The starting design is a 63-residue minibinder whose three helices rest against a nucleotidyltransferase family protein from Alicyclobacillaceae.

Target: MDSFRKIGTDGSKHIAAIILAAGLSSRMGDFKPLLKFGPYTAVERAVSCFIEAGLSDITVVVGYRGEAVTEVLKPMDVKVVVNTQFEAGMYSSVQAGVRKLGVEVEAFFLLPVDHPLVAAATVKRMVDYYAFSGKGILYPTFHGRRGHPPLISVRYAHGILQNSGPQGLRGLLSLYVHDTFNVSVEDEAVLLDMDVPDDYQSLLHYLADKGHGANHGFPTFPGSR

Starting binder: RRRDLTDEEYFRLYRRFFGDKGARYFLRRFRRFKSPESRRRFLEAFKRFMDDILNDEDFRRFQ

In silico complex, binder last:
């Protein structure tokens, strides 16, 4: 029950999560944040992995059809931030979320809603490795490939807000190899995004396959086996 | 494959990788846990982290 995440690294500061759900879903045909995975939408699942990991400071950045996303999130303990400039691209949504971080935040996750199946265990491991490594940029990796969500120290927040860079967030963060740590995880979902309709079907199959074990593929507390 | 290390051996390796400043930061975090259960969980998470570093040469190169 007691974990490193409850205390944080500073004692008076904590880790936040920012979920990016402002985009148009142009290539999907359907609106990604509201697509169902069992009884829950993508955006609900994205929020749930952070809640299950023990985070309480969770922000969802909305834009296109933001009212519909906000309505689904009403029963959840999250903050909603509207990015009126969502058509400028995902980086504007990152900036909108980062701008709302409180002074008590030491680091934050960035999770696009198109990665809705990331496990709470991944989040927990990322928090632990952030604390032990002292590094300011952490990526989960599955079989050596970087995925989502990165965990980013607030020491990068000013740079994120002040500079778009030629390649957005990835370009900015790639300049800091010396402060970057890859966290090896067993969670393939860190690589699994949805951009086109076939991706949604692939994610549903992924969930069905995970449902054969003790992990039933929906956001529930894992039982021991 | 490595053999079981003691807590002191893990901490000594940690200091080697992360220096005296890293070691002081680790100790500050450890002192915040007051119950035996919370200290055990912190040390278990720490040992998982150290095992990953010790077993992954490519991992160490990225640091």

Every structure and binding outcome here comes from computation, not experiment.

The binder's third helix lays Phe42, Ala45, Phe46 and Phe49 against target Phe132, while its Asp52 forms a salt bridge with target Arg125. Helix 1 meets target Phe132 and Ser133, helix 2 reaches target Thr9, and the last loop touches target Phe181. Each variant is compared with the reference, the best design so far.

## Variant 1: A45R and D58R

Binder Ala45, in helix 3, touches target Phe132, while loop residue Asp58 has no steady partner. Is the variant with arginine at both positions predicted to bind worse than the reference?

No, it is predicted to bind better and becomes the reference. Arg45 keeps the Phe132 contact and forms a salt bridge with target Asp128. In a shifted pose, Arg58 lies against target Phe181 and hydrogen-bonds to the backbone of target Asn182. Either mutation could supply the gain.

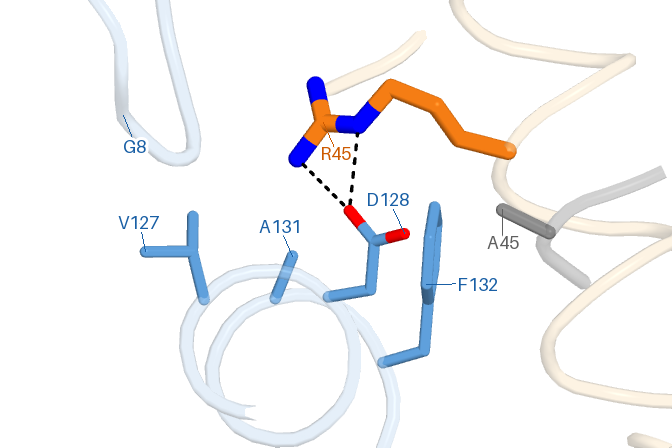
A45R, with the old side chain gray, the new one orange, and target Gly8, Val127, Asp128, Ala131 and Phe132 blue. Dashes in these pictures mark polar contacts in a single prediction; the text follows the consensus of the predictions, so the two can differ.

## Variant 2: F17I

Binder Phe17, in helix 1, makes no lasting target contact. Does F17I favour or disfavour binding?

It favours predicted binding and is carried forward. Ile17 also lacks a partner, the pose shifts, and binder Arg58 stops packing against target Phe181. These contacts do not explain the gain.

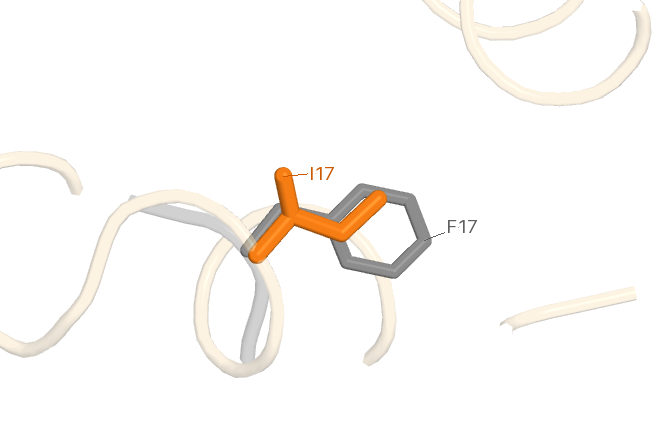
F17I, with no target residue near enough to draw.

## Variant 3: K34R

Lys34, in a binder loop, rests on target Thr9. Does K34R improve or worsen binding?

Neither: it looks neutral in the model, so the reference stands. Arg34 loses the Thr9 contact, which suggests that it contributes little.

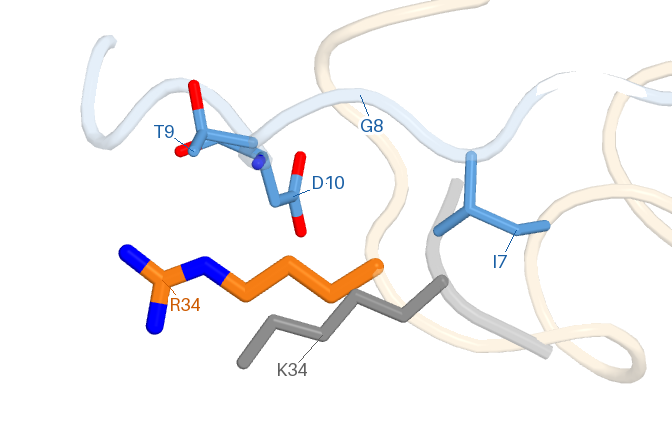
K34R beside target Ile7, Gly8, Thr9 and Asp10.

## Variant 4: F59M

Phe59, in the binder's last loop, lies against target Phe181. True or false: F59M would cost some binding?

True: predicted binding falls sharply, and the mutation is dropped. Met59 finds no steady contact, and binder Arg58 loses its hydrogen bond to target Asn182. The aromatic pairing probably anchors this loop in a way flexible methionine cannot.

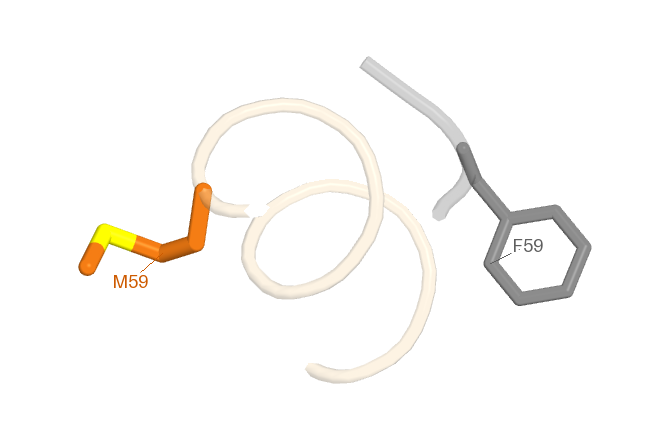
F59M, with the old binder laid onto the new pose and no target residue near enough to draw.

## Variant 5: R58Q

Arg58, in the same loop, hydrogen-bonds to the backbone of target Asn182. Would swapping the reference for the R58Q variant improve the design?

No, it is a predicted setback. Gln58 keeps the bond, and in the shifted pose binder Asp56 adds one to target Ser184. The contacts leave the loss unexplained, though arginine's charge or reach may matter.

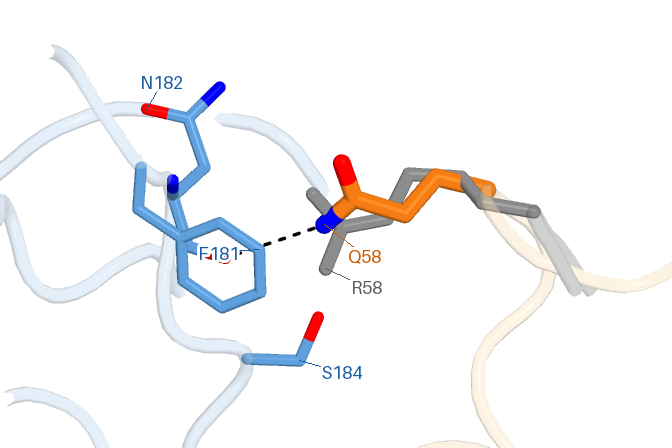
R58Q beside target Phe181, Asn182 and Ser184.

## Variant 6: F18L

Binder Phe18, in helix 1, covers target Ser133. Is the F18L variant worse at binding than the reference?

Yes, it is predicted to be worse. Leu18 still touches Ser133, and the pose shifts, returning binder Arg58 to target Phe181. A broad ring may fit this surface better than smaller, branched leucine.

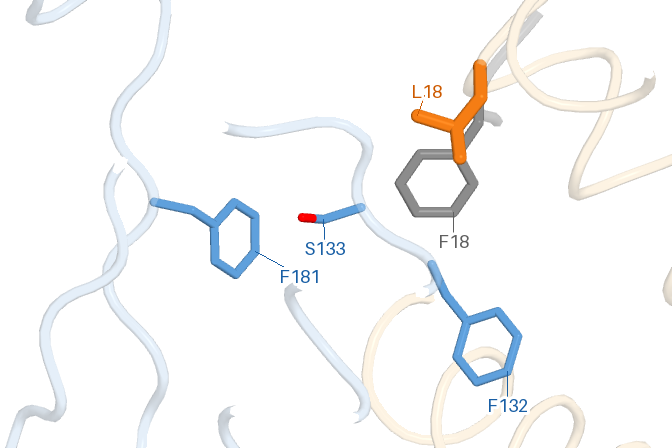
F18L beside target Phe132, Ser133 and Phe181.

## Variant 7: F26Y

Binder Phe26, in helix 2, presses against target Phe132. Does F26Y favour or disfavour binding?

It disfavours modelled binding. Tyr26 keeps the same contact, so the cause is unclear; its added hydroxyl may be costly to bury among hydrophobic rings.

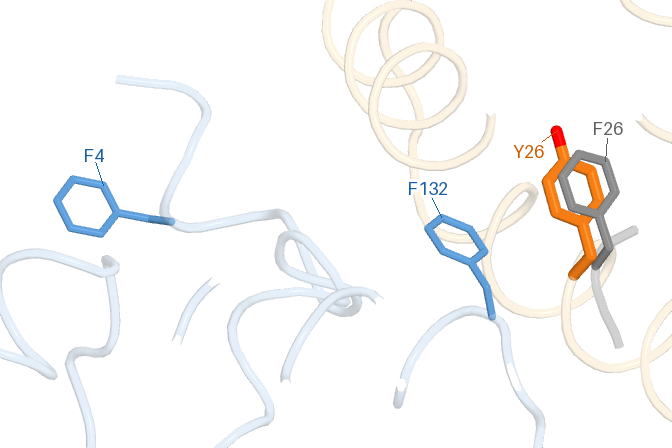
F26Y beside target Phe4 and Phe132.

## Variant 8: E8V

Binder Glu8, in helix 1, has no stable target contact. Does E8V improve or worsen binding?

Neither, by prediction, and the reference is unchanged. Val8 makes no steady contact either, consistent with a position outside the interface.

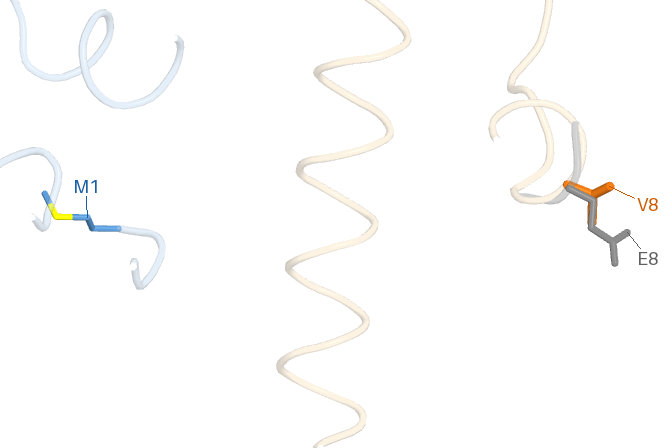
E8V with target Met1.

## Variant 9: F49L and R58H

Binder Phe49, in helix 3, touches target Tyr129 and Phe132, while loop residue Arg58 bonds to target Asn182. True or false: F49L with R58H would cost binding?

True, and the predicted loss is large. Leu49 keeps both partners, but His58 trades the bond for contact with target His143. As the pose shifts, binder Phe18 and Tyr25 gain contacts, binder Phe26 and Phe42 leave target Phe132, and binder Arg29 loses a salt bridge to target Glu106. Disturbed aromatic packing may be responsible, but neither mutation can be singled out.

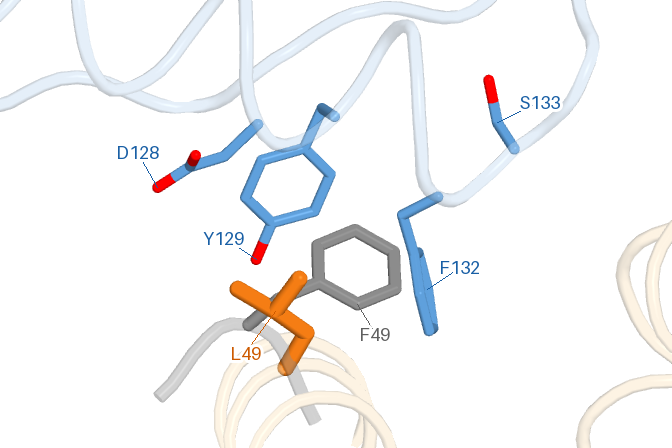
F49L beside target Asp128, Tyr129, Phe132 and Ser133.

## Variant 10: Y14I and R58F

Binder Tyr14, in helix 1, and loop residue Arg58 hydrogen-bond to the target backbone at Phe132 and Asn182, respectively. Would adopting Y14I with R58F improve the design?

No, it is a severe predicted setback, and the binder cannot be placed reliably. Neither new side chain can form hydrogen bonds, a plausible cause, though their effects cannot be separated.

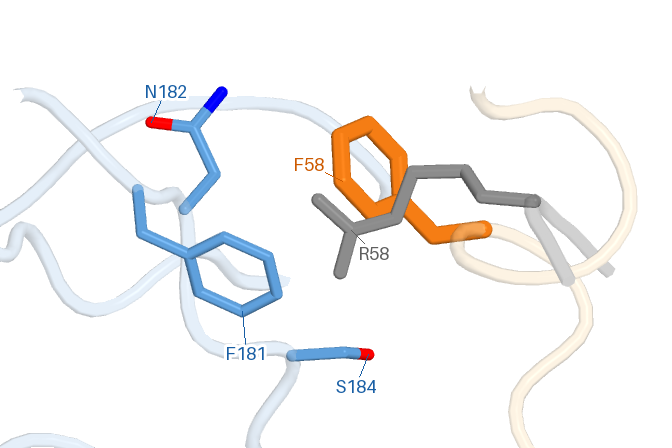
R58F with target Phe181, Asn182 and Ser184.

## Variant 11: D52V

Binder Asp52, in helix 3, pairs with target Arg125. Is the D52V variant worse at binding than the reference?

Yes, far worse in the model. Val52 touches target Arg125 and Tyr129, but nonpolar contact apparently cannot replace the salt bridge.

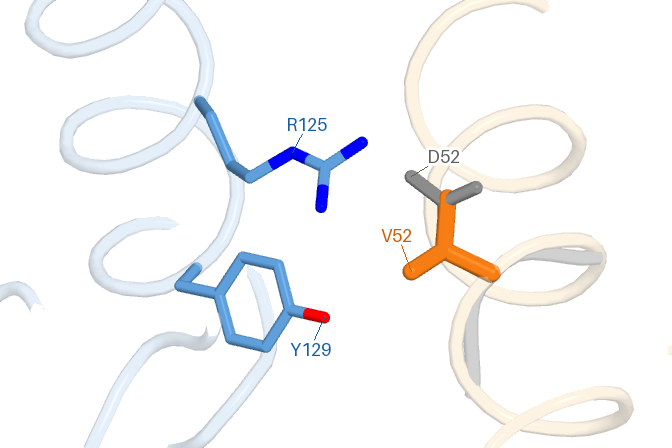
D52V beside target Arg125 and Tyr129.

## Variant 12: Y14R, L27F, F33I and F46I

Binder Tyr14 (helix 1) bonds to target Phe132, and Phe46 (helix 3) packs against it; binder Leu27 (helix 2) and Phe33 (loop) lack steady partners. Do these four mutations favour or disfavour binding?

They strongly disfavour predicted binding, leaving no trustworthy pose. Changing two partners of Phe132 is a possible cause, but no mutation is isolated.

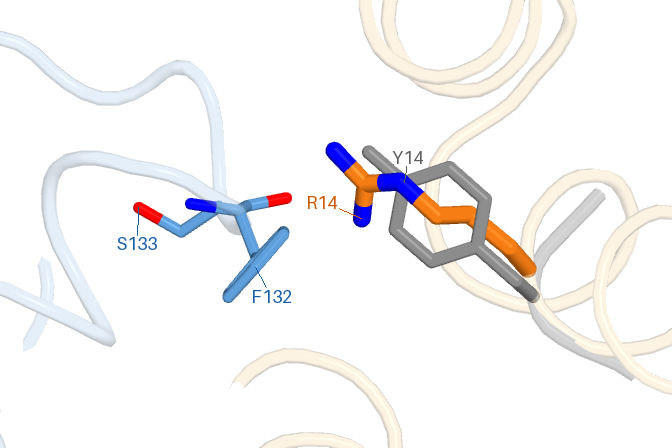
Y14R, with the variant laid onto the earlier design's pose, beside target Phe132 and Ser133.

## Variant 13: R3Y

Arg3, in the binder's opening loop, has no lasting target contact. Does R3Y improve or worsen binding?

It improves predicted binding and joins the reference. The pose shifts, but Tyr3 gains no steady partner, so the contacts offer no explanation.

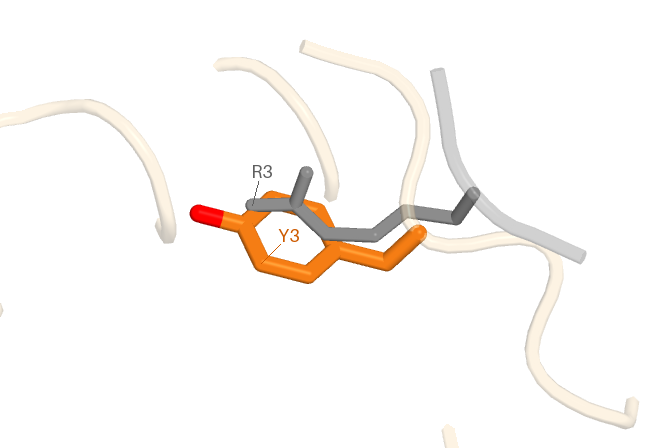
R3Y, with no target residue near enough to draw.

## Variant 14: K21R, G22P, S38A and R39K

Binder Lys21 and Gly22 (helix 2) and Ser38 and Arg39 (helix 3) all lack steady target contacts. True or false: these mutations together would cost binding?

False: predicted binding improves, and all four are kept. Only Pro22 reaches the target, grazing its Phe132, Ser133 and Gly134. In the shifted pose, binder Tyr25 exchanges target Tyr130, Ala131 and Phe132 for a hydrogen bond to target Thr9. Binder Tyr14 and Arg29 gain packing against target Phe132 and Thr9, respectively. This reseating may explain the gain, which belongs to the set.

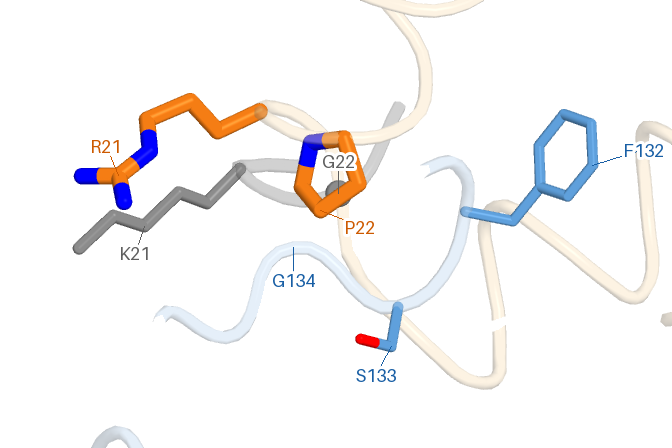
G22P and K21R with target Phe132, Ser133 and Gly134.

## Variant 15: F33L

Binder Phe33, in a loop, has no steady partner in the reference. Would switching to F33L improve the design?

No, the predicted change is lateral, and it is not kept. Leu33 brushes target Ile7 and Gly8. The pose shifts, binder Tyr25 loses its bond to target Thr9, and binder Arg29 leaves target Asp10, suggesting that contacts along this edge are interchangeable.

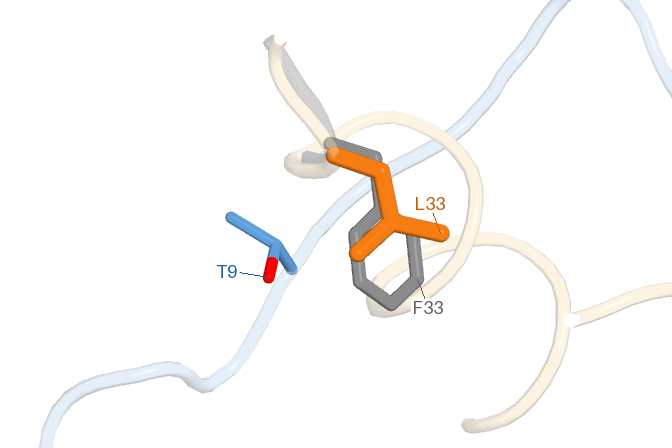
F33L beside target Thr9.

## The resulting design

Variant 14 is the best overall, carrying R3Y, F17I, K21R, G22P, S38A, R39K, A45R and D58R. It is predicted to bind far better than the start, with a confidently modelled interface.

Final binder: RRYDLTDEEYFRLYRRIFGDRPARYFLRRFRRFKSPEAKRRFLERFKRFMDDILNDERFRRFQ

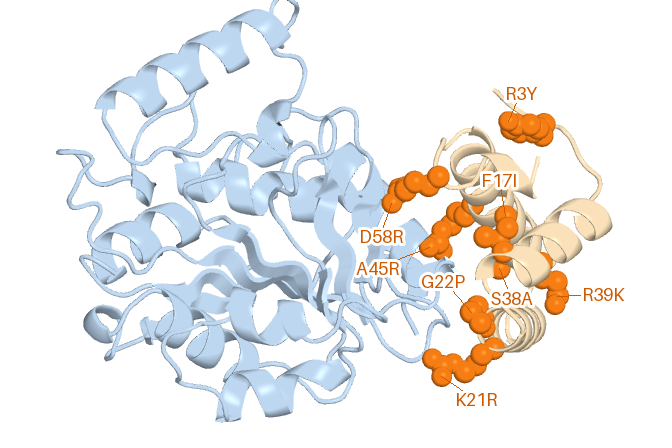
The final complex, with the target pale blue, the binder pale orange and side chains that differ from the start as orange spheres.

The predictions favour an aromatic cluster around target Phe132, built from binder Tyr14, Phe26, Phe42, Phe46 and Phe49, with Tyr14 also bonding to the target backbone. Flanking it, they favour phenylalanine at binder positions 18 and 59, against target Ser133 and Phe181. Polar anchors complete the site: binder Asp52 opposite target Arg125, binder Arg45 opposite target Asp128, and binder Arg58 at the backbone of target Asn182.

Binder positions 8, 33 and 34 tolerate the single mutations tried. The models argue against removing the ring at 18 or 59, adding a hydroxyl at 26, trading arginine for glutamine at 58, or replacing the acid at 52 with a nonpolar side chain.